# A nanobody on the strand face of a DUF2187 domain

The surface covered by this nanobody mixes three kinds of chemistry: greasy strand residues, polar loops with exposed backbone, and a rim of lysines. It belongs to a DUF2187 domain-containing protein from Enterococcus. Everything said here about structure or binding was computed, not measured, so whether any of these designs truly binds is unknown.

Target sequence: MNSKTFGYKLTVPLFASEKFAVGSKVAFPYENSHHEGTIETMMNNSAVVKISQSPSKALIDYKTVISYKKLTCVE

Starting nanobody sequence: QVQLAETGGGLVQPGGARTLSCAASESINSFAMIGWYRQAPGKPRELVAEIILNVDLQYGDSLKGRFTISRDNAANTVNLQMNNLAPEDTALYYCNALLDTDDDIYNYWGQGTQVTVSS

Computed backbone of the complex, before any changes:
């Protein structure tokens, strides 16, 4: 189901929904460092992730768009 | 292929103001993210401001509330209002957009517009 409230089509493929969900804790590379965060929004090939752990304190609570290919689930 | 074109750069006096505009070849509301980055000589590129999924605004920590990002849907531009400019704001300012398509995610950069604040 697509939402028009963002002016952007939100489609989540099955492969992503089988691995990830909104609220999933994930690890990913960003700017030559490793970060952790929580998925807030899922899209066709990427997710919006809110950073909860980072080598840079300035990035805590920052949101970024990361490809599913770069995401790893963290228990 | 998305094209991004920046305008509005130039020489400005300290304490001055300037508005940058990024015109896009696609609707500015079709991007997962669109915003502004800057790079001063010898420094890494840093976030200035961005809009995520048309609703979330984020600003770089070093701006001290002096910069505002906004959309102009009629002009199809994303604008950066810069106030109280200082020499440390001298940089090449880039428009950046991220499009999540049916097949992959694509990152686009403009060529940049130079803002120079005289000391």
């Amino acid at each position: 189901m697509n939402s028009k409230t963002f002016g952007y089509k939100l489609t989540v493929p099955l492969f992503a929904s089988e691995k990830f969900a909104v609220g999933s804790k994930v690890a990913f590379p960003y700017e030559n460092s490793h970060h952790e965060g929580t998925i807030e929004t899922m899209m066709n090939n990427s997710a919006v992730v809110k950073i909860s752990q980072s080598p840079s304190k300035a990035l805590i609570d920052y949101k970024t768009v990361i490809s599913y290919k770069k995401l790893t689930c963290v228990e | 292929q998305v094209q991004l074109a920046e305008t509005g750069g130039g020489l400005v006096q300290p304490g001055g103001a300037r508005t940058l505009s990024c015109a896009a070849s696609e609707s500015i509301n079709s991007f997962a993210m669109i915003g502004w980055y800057r790079q001063a000589p010898g420094k890494p590129r840093e976030l200035v401001a961005e809009i995520i999924l048309n609703v979330d605004l984020q600003y770089g920590d070093s701006l001290k509330g002096r910069f505002t990002i906004s959309r102009d849907n009629a002009a199809n531009t994303v604008n950066l209002q810069m106030n109280n400019l200082a020499p440390e704001d001298t940089a090449l300012y880039y428009c950046n957009a991220l499009l999540d398509t049916d097949d992959d995610i694509y990152n686009y950069w403009g060529q940049g517009t130079q803002v120079t604040v005289s000391s």

Both chains are numbered sequentially as shown, not by an antibody scheme.

In the starting model, the binder's CDR2 lay over target strand residues V48 and K63 and the loop residues F6 and Y8. I52 and L53 supplied nonpolar contact, while D56 formed a salt bridge with K63. CDR3 covered the target's N44–N45 loop, where D100 made a cluster of hydrogen bonds. L98 sat against V65, and D104 paired with K69 on a helix. In CDR1, A32 touched M43.

## D100Y and T101I

Here's the takeaway for D100Y with T101I: predicted binding deteriorated badly, and the starting design remained the current lead. Both residues sit in CDR3. D100 had hydrogen-bonded to N45 and S46, including their backbones, and T101 had used its own backbone to bond N44 and N45. The model no longer placed the variant with confidence, so its new contacts can't be read. A likely reason is that bulky tyrosine could not replace a small acid among polar partners.

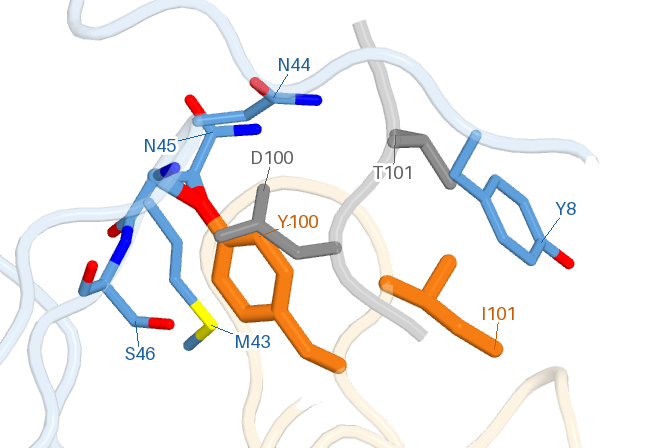
Close-up of D100Y and T101I, with the old side chains gray, the new ones orange, and target residues Y8, M43, N44, N45 and S46 blue. These views use one predicted model apiece and draw its polar contacts as dashes; some don't hold up in repeat predictions, and the text doesn't count them.

## M33I and T101G

Assessed M33I, in CDR1, and T101G, in CDR3; the binder was predicted to outperform the current lead, and it took over that role. M33 had only grazed the target's V65, whereas I33 sat firmly against it. G101 kept the backbone hydrogen bonds to N44 and N45, which never depended on the threonine side chain. Elsewhere, I105 gained contact with S67. The added nonpolar contact at V65 may have helped, though the two mutations were not separated.

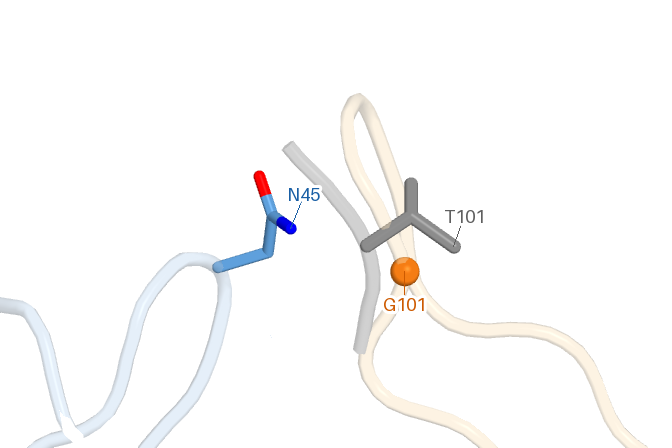
Close-up of T101G beside target residue N45.

## S30T and N54F

S30T, in CDR1, and N54F, in CDR2, left the binder's predicted hold on the target looser than the current lead's, which stayed in place. T30 settled against G7, where S30 had merely brushed Y8. F54 gained contact with F6, and two polar contacts appeared elsewhere: N29 with G7 through their backbones, and D102 with K9 as a salt bridge. On paper this variant gained contacts, so they don't explain the loss.

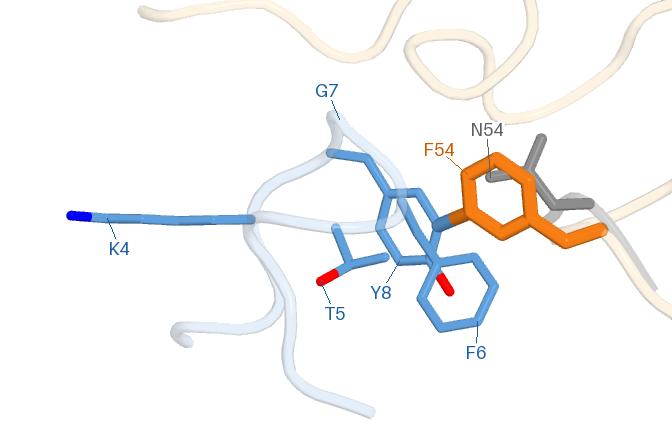
Close-up of N54F with target residues K4, T5, F6, G7 and Y8.

## I33M and D104Y

Were I33M and D104Y adopted, the model predicted, the target would be held more weakly; the current lead was kept. M33, back in CDR1, still rested on V65. In CDR3 the change was starker: D104 had formed a salt bridge with K69, while Y104 only skimmed N45. Tyrosine has no negative charge to offer a lysine, a plausible source of the loss, though I33M may have contributed.

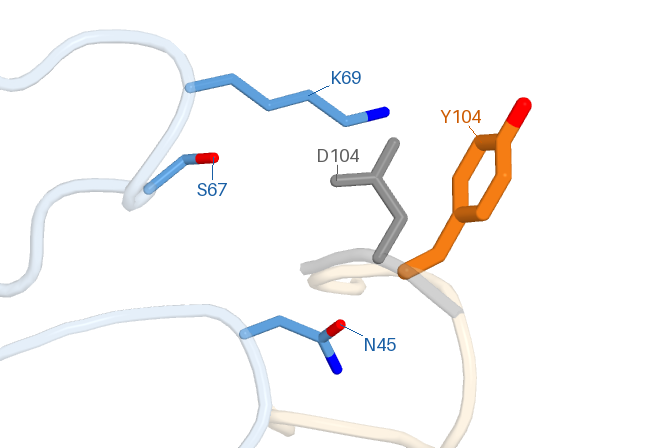
Close-up of D104Y with target residues N45, S67 and K69.

## A32G and L53Y

The variant with A32G, in CDR1, and L53Y, in CDR2, was predicted to lose a great deal of affinity, so the current lead stood. A32 had packed on M43, but G32 scarcely reached it. L53 had touched Y8, T41, M43 and V48; Y53 kept only T41 and M43. The whole pose shifted, bringing new contacts for I33 and I105 but costing the D104–K69 salt bridge and D100's bond to N45. Tyrosine's larger, more polar side chain perhaps suited this nonpolar patch less well than leucine.

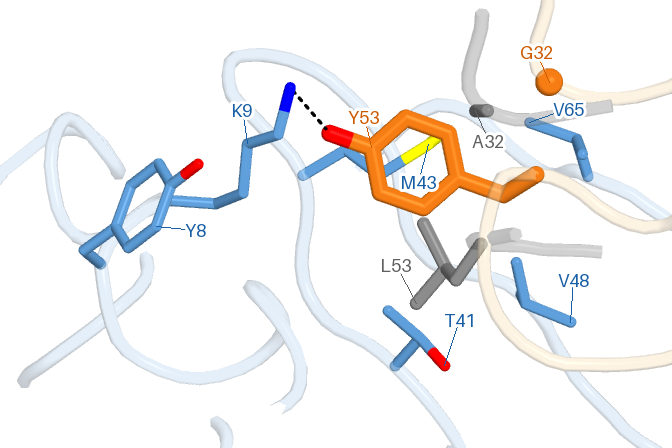
Close-up of L53Y and A32G with target residues Y8, K9, T41, M43, V48 and V65.

## L98P and I105L

Consider L98P and I105L, both in CDR3. Relative to the current lead, the binder's predicted affinity for the target was lowered sharply, and neither mutation was carried forward. L98 had lain against V65 and I105 against S67. No trustworthy placement emerged for the variant, so its contacts can't be compared. Leucine is chemically close to isoleucine, which makes the rigid proline the likelier culprit, but the pair was never split.

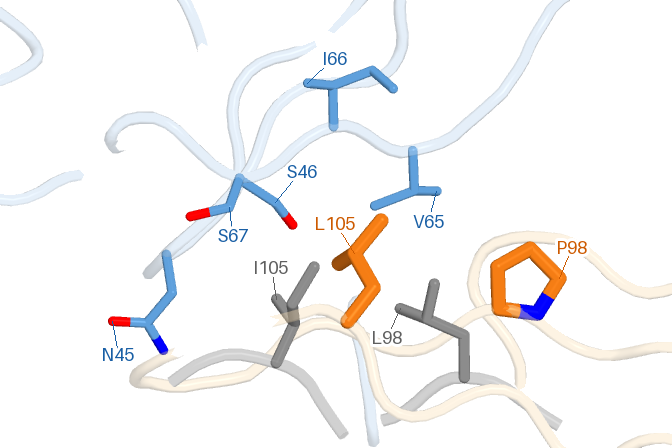
Close-up of I105L and L98P with target residues N45, S46, V65, I66 and S67.

## I52L, N54S and V55G

Here's the takeaway for I52L, N54S and V55G, all in CDR2: predicted binding held about steady, and the current lead was retained. L52 kept I52's contact with K63 but not the one with V48. N54 had only grazed Y8 and V55 had packed on K4; S54 and G55 made no lasting contact. L47 also let go of Y62, and L53 of T41 and V48. The contacts don't show why so much could be given up at so little predicted cost.

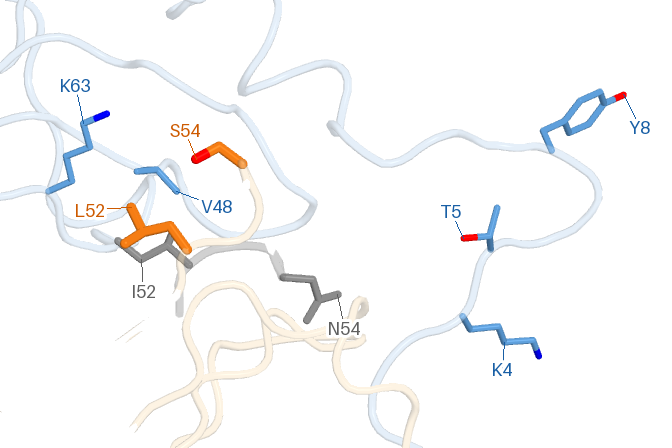
Close-up of I52L and N54S with target residues K4, T5, Y8, V48 and K63.

## E50T and D104Q

Assessed E50T, in CDR2, and D104Q, in CDR3; the binder was predicted to underperform the current lead, which remained. E50 had barely met K63, and T50 did not meet the target at all. Q104 lost the salt bridge that D104 had made with K69, and D56 lost its own with K63. I33, Q58 and I105 picked up new contacts. Glutamine is polar but uncharged, so weaker pairing with the lysines probably mattered.

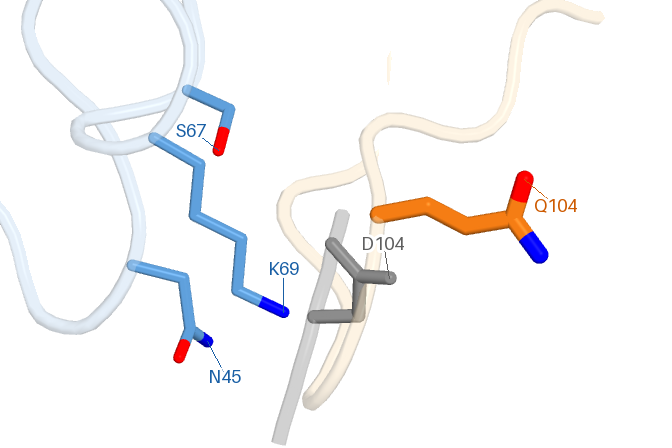
Close-up of D104Q with target residues N45, S67 and K69.

## D100L and G101H

D100L and G101H, neighbors in CDR3, left the binder's predicted hold on the target far looser than the current lead's, so the lead did not change. D100 had been hydrogen-bonding to N45 and S46, and G101 had bonded N44 and N45 through its backbone. The variant's position was too uncertain to show what replaced them. Leucine cannot hydrogen-bond through its side chain, a likely handicap here, but G101H may share the blame.

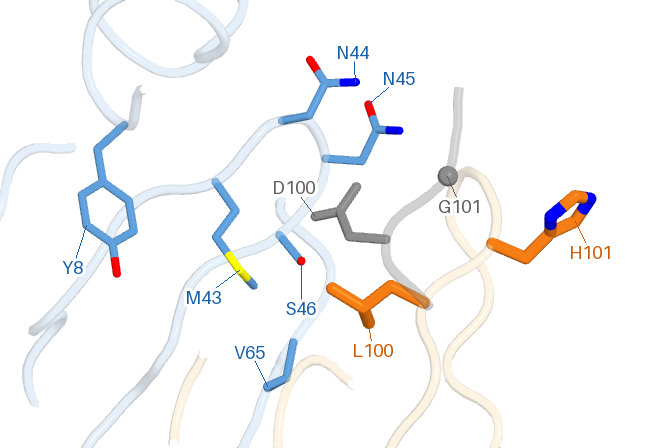
Close-up of D100L and G101H with target residues Y8, M43, N44, N45, S46 and V65.

## Q58N, L98T and D100E

Were Q58N, L98T and D100E adopted, the target would be held much more weakly, by the model's prediction; the current lead survived. In CDR2, Q58 had packed on Y62 and bonded the backbone of K63, but the shorter N58 just brushed K63. In CDR3, T98 still touched V65, and E100 still bonded the backbones of N45 and S46 while reaching Y8. Salt bridges from D56 to K63 and D104 to K69 disappeared. Their loss may explain much of the drop, which none of the three mutations can be assigned alone.

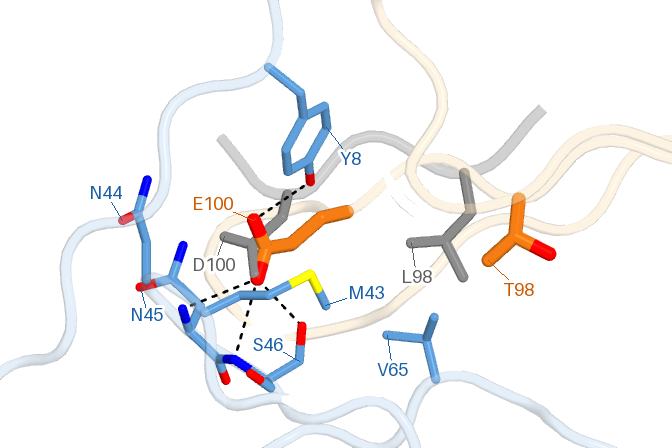
Close-up of D100E and L98T with target residues Y8, M43, N44, N45, S46 and V65.

## D100R and D102G

The variant with D100R and D102G, both in CDR3, was predicted to lose affinity heavily, leaving the current lead untouched. D100 had supplied side-chain hydrogen bonds to N45 and S46, and D102 a backbone bond to N44. The model could not settle on a position for the variant. Arginine reverses the charge at 100 and is much larger, a probable poor match for the space aspartate had filled.

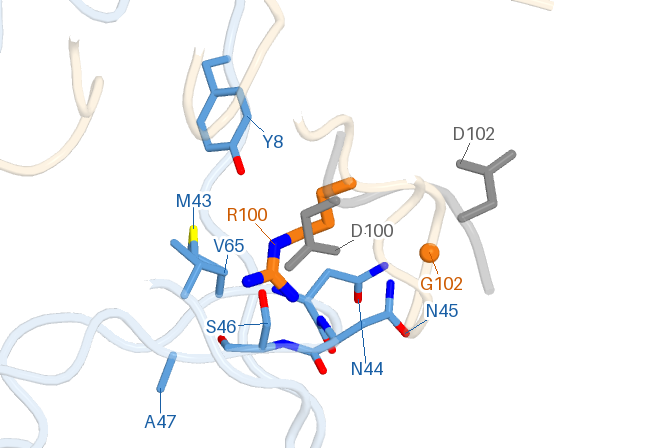
Close-up of D100R and D102G, laid onto the earlier design's pose, with target residues Y8, M43, N44, N45, S46, A47 and V65.

## L53I and D102E

Consider L53I, in CDR2, and D102E, in CDR3. Relative to the current lead, this binder's predicted affinity for the target was lowered, and the lead held its place. I53 kept T41 and M43 but lost L53's contacts with Y8 and V48. E102 gave up the backbone bond to N44 and only grazed N45 and K69. The pose moved, and the D104–K69 salt bridge went with it. That lost charge pairing may have outweighed new contacts from A32 and I105 to V65.

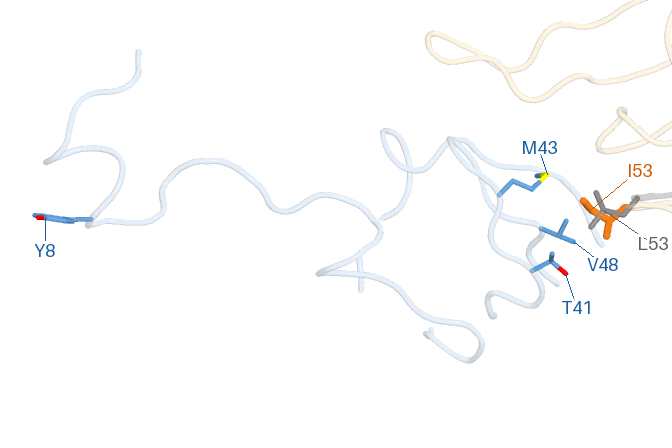
Close-up of L53I with target residues Y8, T41, M43 and V48.

## I52D and D100N

Here's the takeaway for I52D, in CDR2, with D100N, in CDR3: predicted binding deteriorated severely, and the current lead stayed. I52 had packed on V48 and the side chain of K63, while D100 had bonded N45 and S46. No reliable pose was found. A charged aspartate was probably a poor partner for V48, and asparagine, though close to aspartate in size, lacks its charge. The two effects can't be separated.

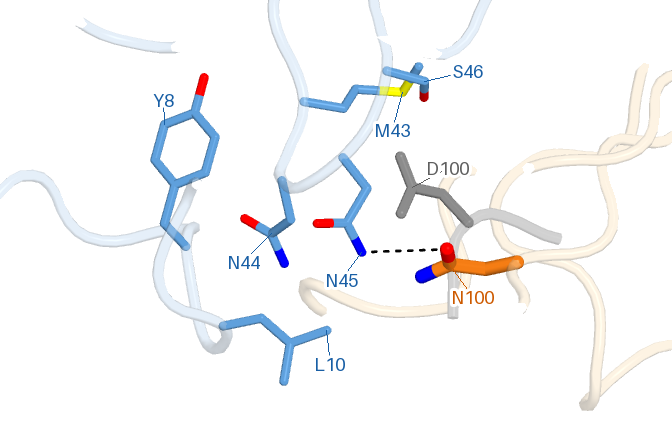
Close-up of D100N with target residues Y8, L10, M43, N44, N45 and S46.

## A32S and I52P

Assessed A32S, in CDR1, and I52P, in CDR2; the binder was predicted to fall far behind the current lead, which was kept. A32 had rested on M43 and I52 on V48 and K63. Again the model gave no dependable placement to compare. Proline is smaller and more rigid than isoleucine, so it may have filled the nonpolar patch poorly; how much A32S added is unclear.

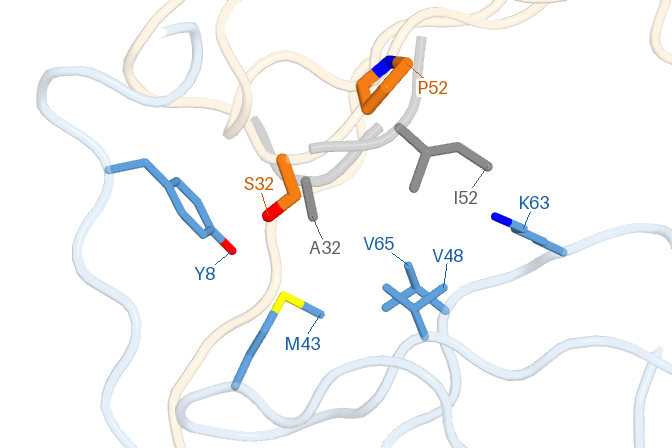
Close-up of I52P and A32S, laid onto the earlier design's pose, with target residues Y8, M43, V48, K63 and V65.

## I52T and D100G

I52T, in CDR2, and D100G, in CDR3, left the binder's predicted hold on the target much looser than the current lead's, and neither was carried forward. I52 had covered V48 and K63, and D100 had bonded N45 and S46. The variant's pose was too doubtful to read. Threonine is smaller and more polar than isoleucine, and glycine has no side chain to bond with, so either change could have hurt.

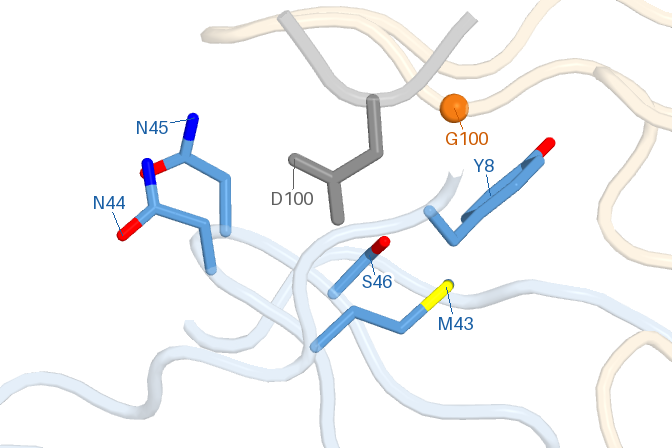
Close-up of D100G with target residues Y8, M43, N44, N45 and S46.

## L98R and I105P

Were L98R and I105P adopted, the target would be held far more weakly, according to the prediction; the current lead remained. Both lie in CDR3. R98 exchanged L98's contact with V65 for a hydrogen bond to T64, and P105 lost I105's contact with S67. The D104–K69 salt bridge also vanished. A charged arginine likely suited the nonpolar V65 less well than leucine did, though I105P may have done equal harm.

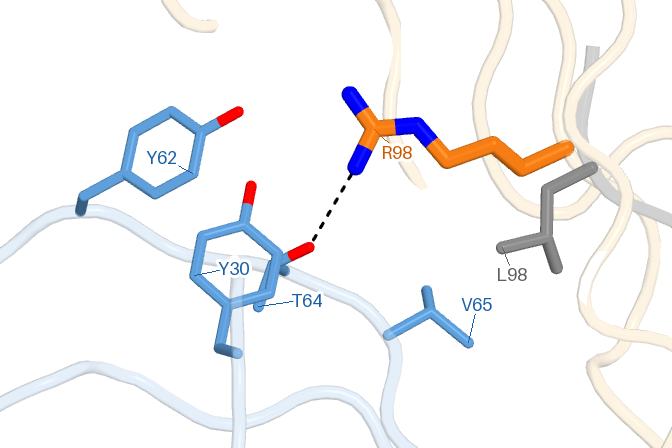
Close-up of L98R with target residues Y30, Y62, T64 and V65.

## I52L, D102E and I105V

The variant with I52L, in CDR2, and D102E and I105V, in CDR3, was predicted to gain affinity, and it became the current lead. L52 held on to both V48 and K63. E102 lost D102's backbone bond to N44, but V105 touched V65 and I66 as well as S67, where I105 had met S67 alone. D103 gained a salt bridge with K69, and E50 packed on Y62. Broader nonpolar contact at 105 may have helped, but the three mutations were tested only together.

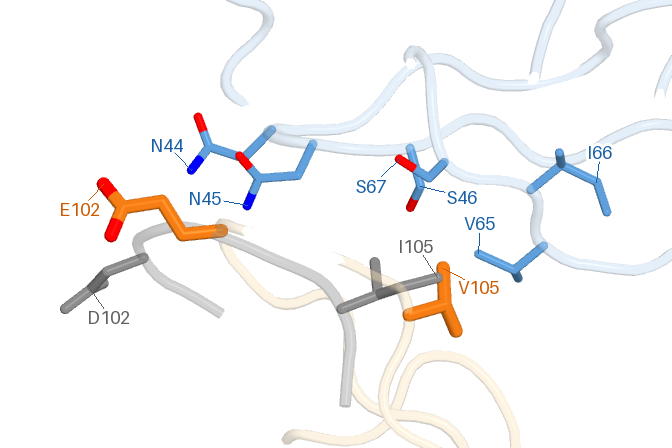
Close-up of I105V and D102E with target residues N44, N45, S46, V65, I66 and S67.

## D56E and Y106E

Consider D56E, in CDR2, and Y106E, in CDR3. Relative to the current lead, the binder's predicted affinity for the target was raised, and both mutations were carried forward. D56 had only brushed K63 in that lead; E56 packed on it and formed a salt bridge. Glutamate's extra length probably helped it reach the lysine, even with the target's like-charged E40 nearby. Residue 106 had no lasting contact before or after, so the contacts say nothing about its share.

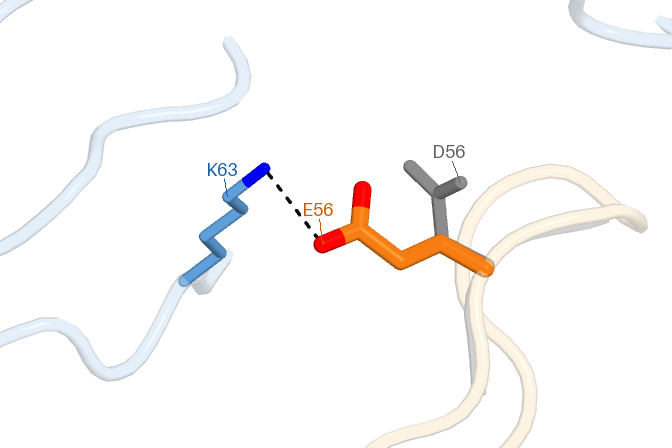
Close-up of D56E with target residue K63.

## The best design of the run

The D56E and Y106E variant finished as the overall best, predicted to bind far better than the starting design. It differs from the start by M33I, I52L, D56E, T101G, D102E, I105V and Y106E.

Final nanobody sequence: QVQLAETGGGLVQPGGARTLSCAASESINSFAIIGWYRQAPGKPRELVAEILLNVELQYGDSLKGRFTISRDNAANTVNLQMNNLAPEDTALYYCNALLDGEDDVENYWGQGTQVTVSS

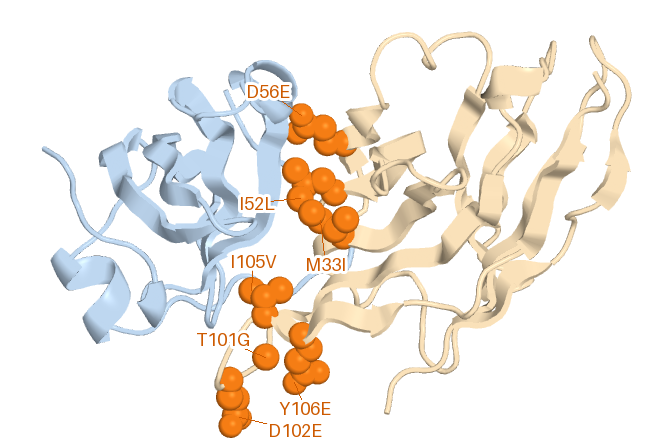
The whole final complex, with the target pale blue, the binder pale orange, and the side chains that differ from the start shown as orange spheres.

## What this target wants from a binder

The predictions favor a nonpolar core ringed by acids. At binder position 52, leucine or isoleucine suited V48 and the side chain of K63, while every variant with aspartate, proline or threonine there fell far behind. Leucine at 53 spanned Y8, T41, M43 and V48 better than tyrosine or isoleucine did. Around V65, the favored set was A32, I33, L98 and V105. Variants with proline, threonine or arginine at 98 all did much worse, as did those with leucine or proline at 105. Each had other mutations alongside, so these are leanings, not proofs.

The lysines call for acids. E56 faced K63, while D103 and D104 faced K69 and K70 in the final model. Both variants that removed the acid at 104 were predicted to be weaker, again with a second mutation present.

The N45–S46 stretch favors aspartate at 100. Tyrosine, leucine, glutamate, arginine, asparagine and glycine all came with large predicted losses. Because glutamate kept the charge and asparagine roughly the size, aspartate's combination of the two may be what matters, though no variant tested position 100 alone. Beside it, small G101 is a sensible choice, since its backbone can do the bonding; isoleucine and histidine there appeared only in variants that fared far worse.

Position 102 looks more forgiving: glutamate appeared in one weaker variant and one stronger one. More contacts did not always mean a better prediction, as N54F with S30T showed. The safest course is to preserve the nonpolar core, D100 and the acids facing the lysines, and to test paired mutations singly before trusting either.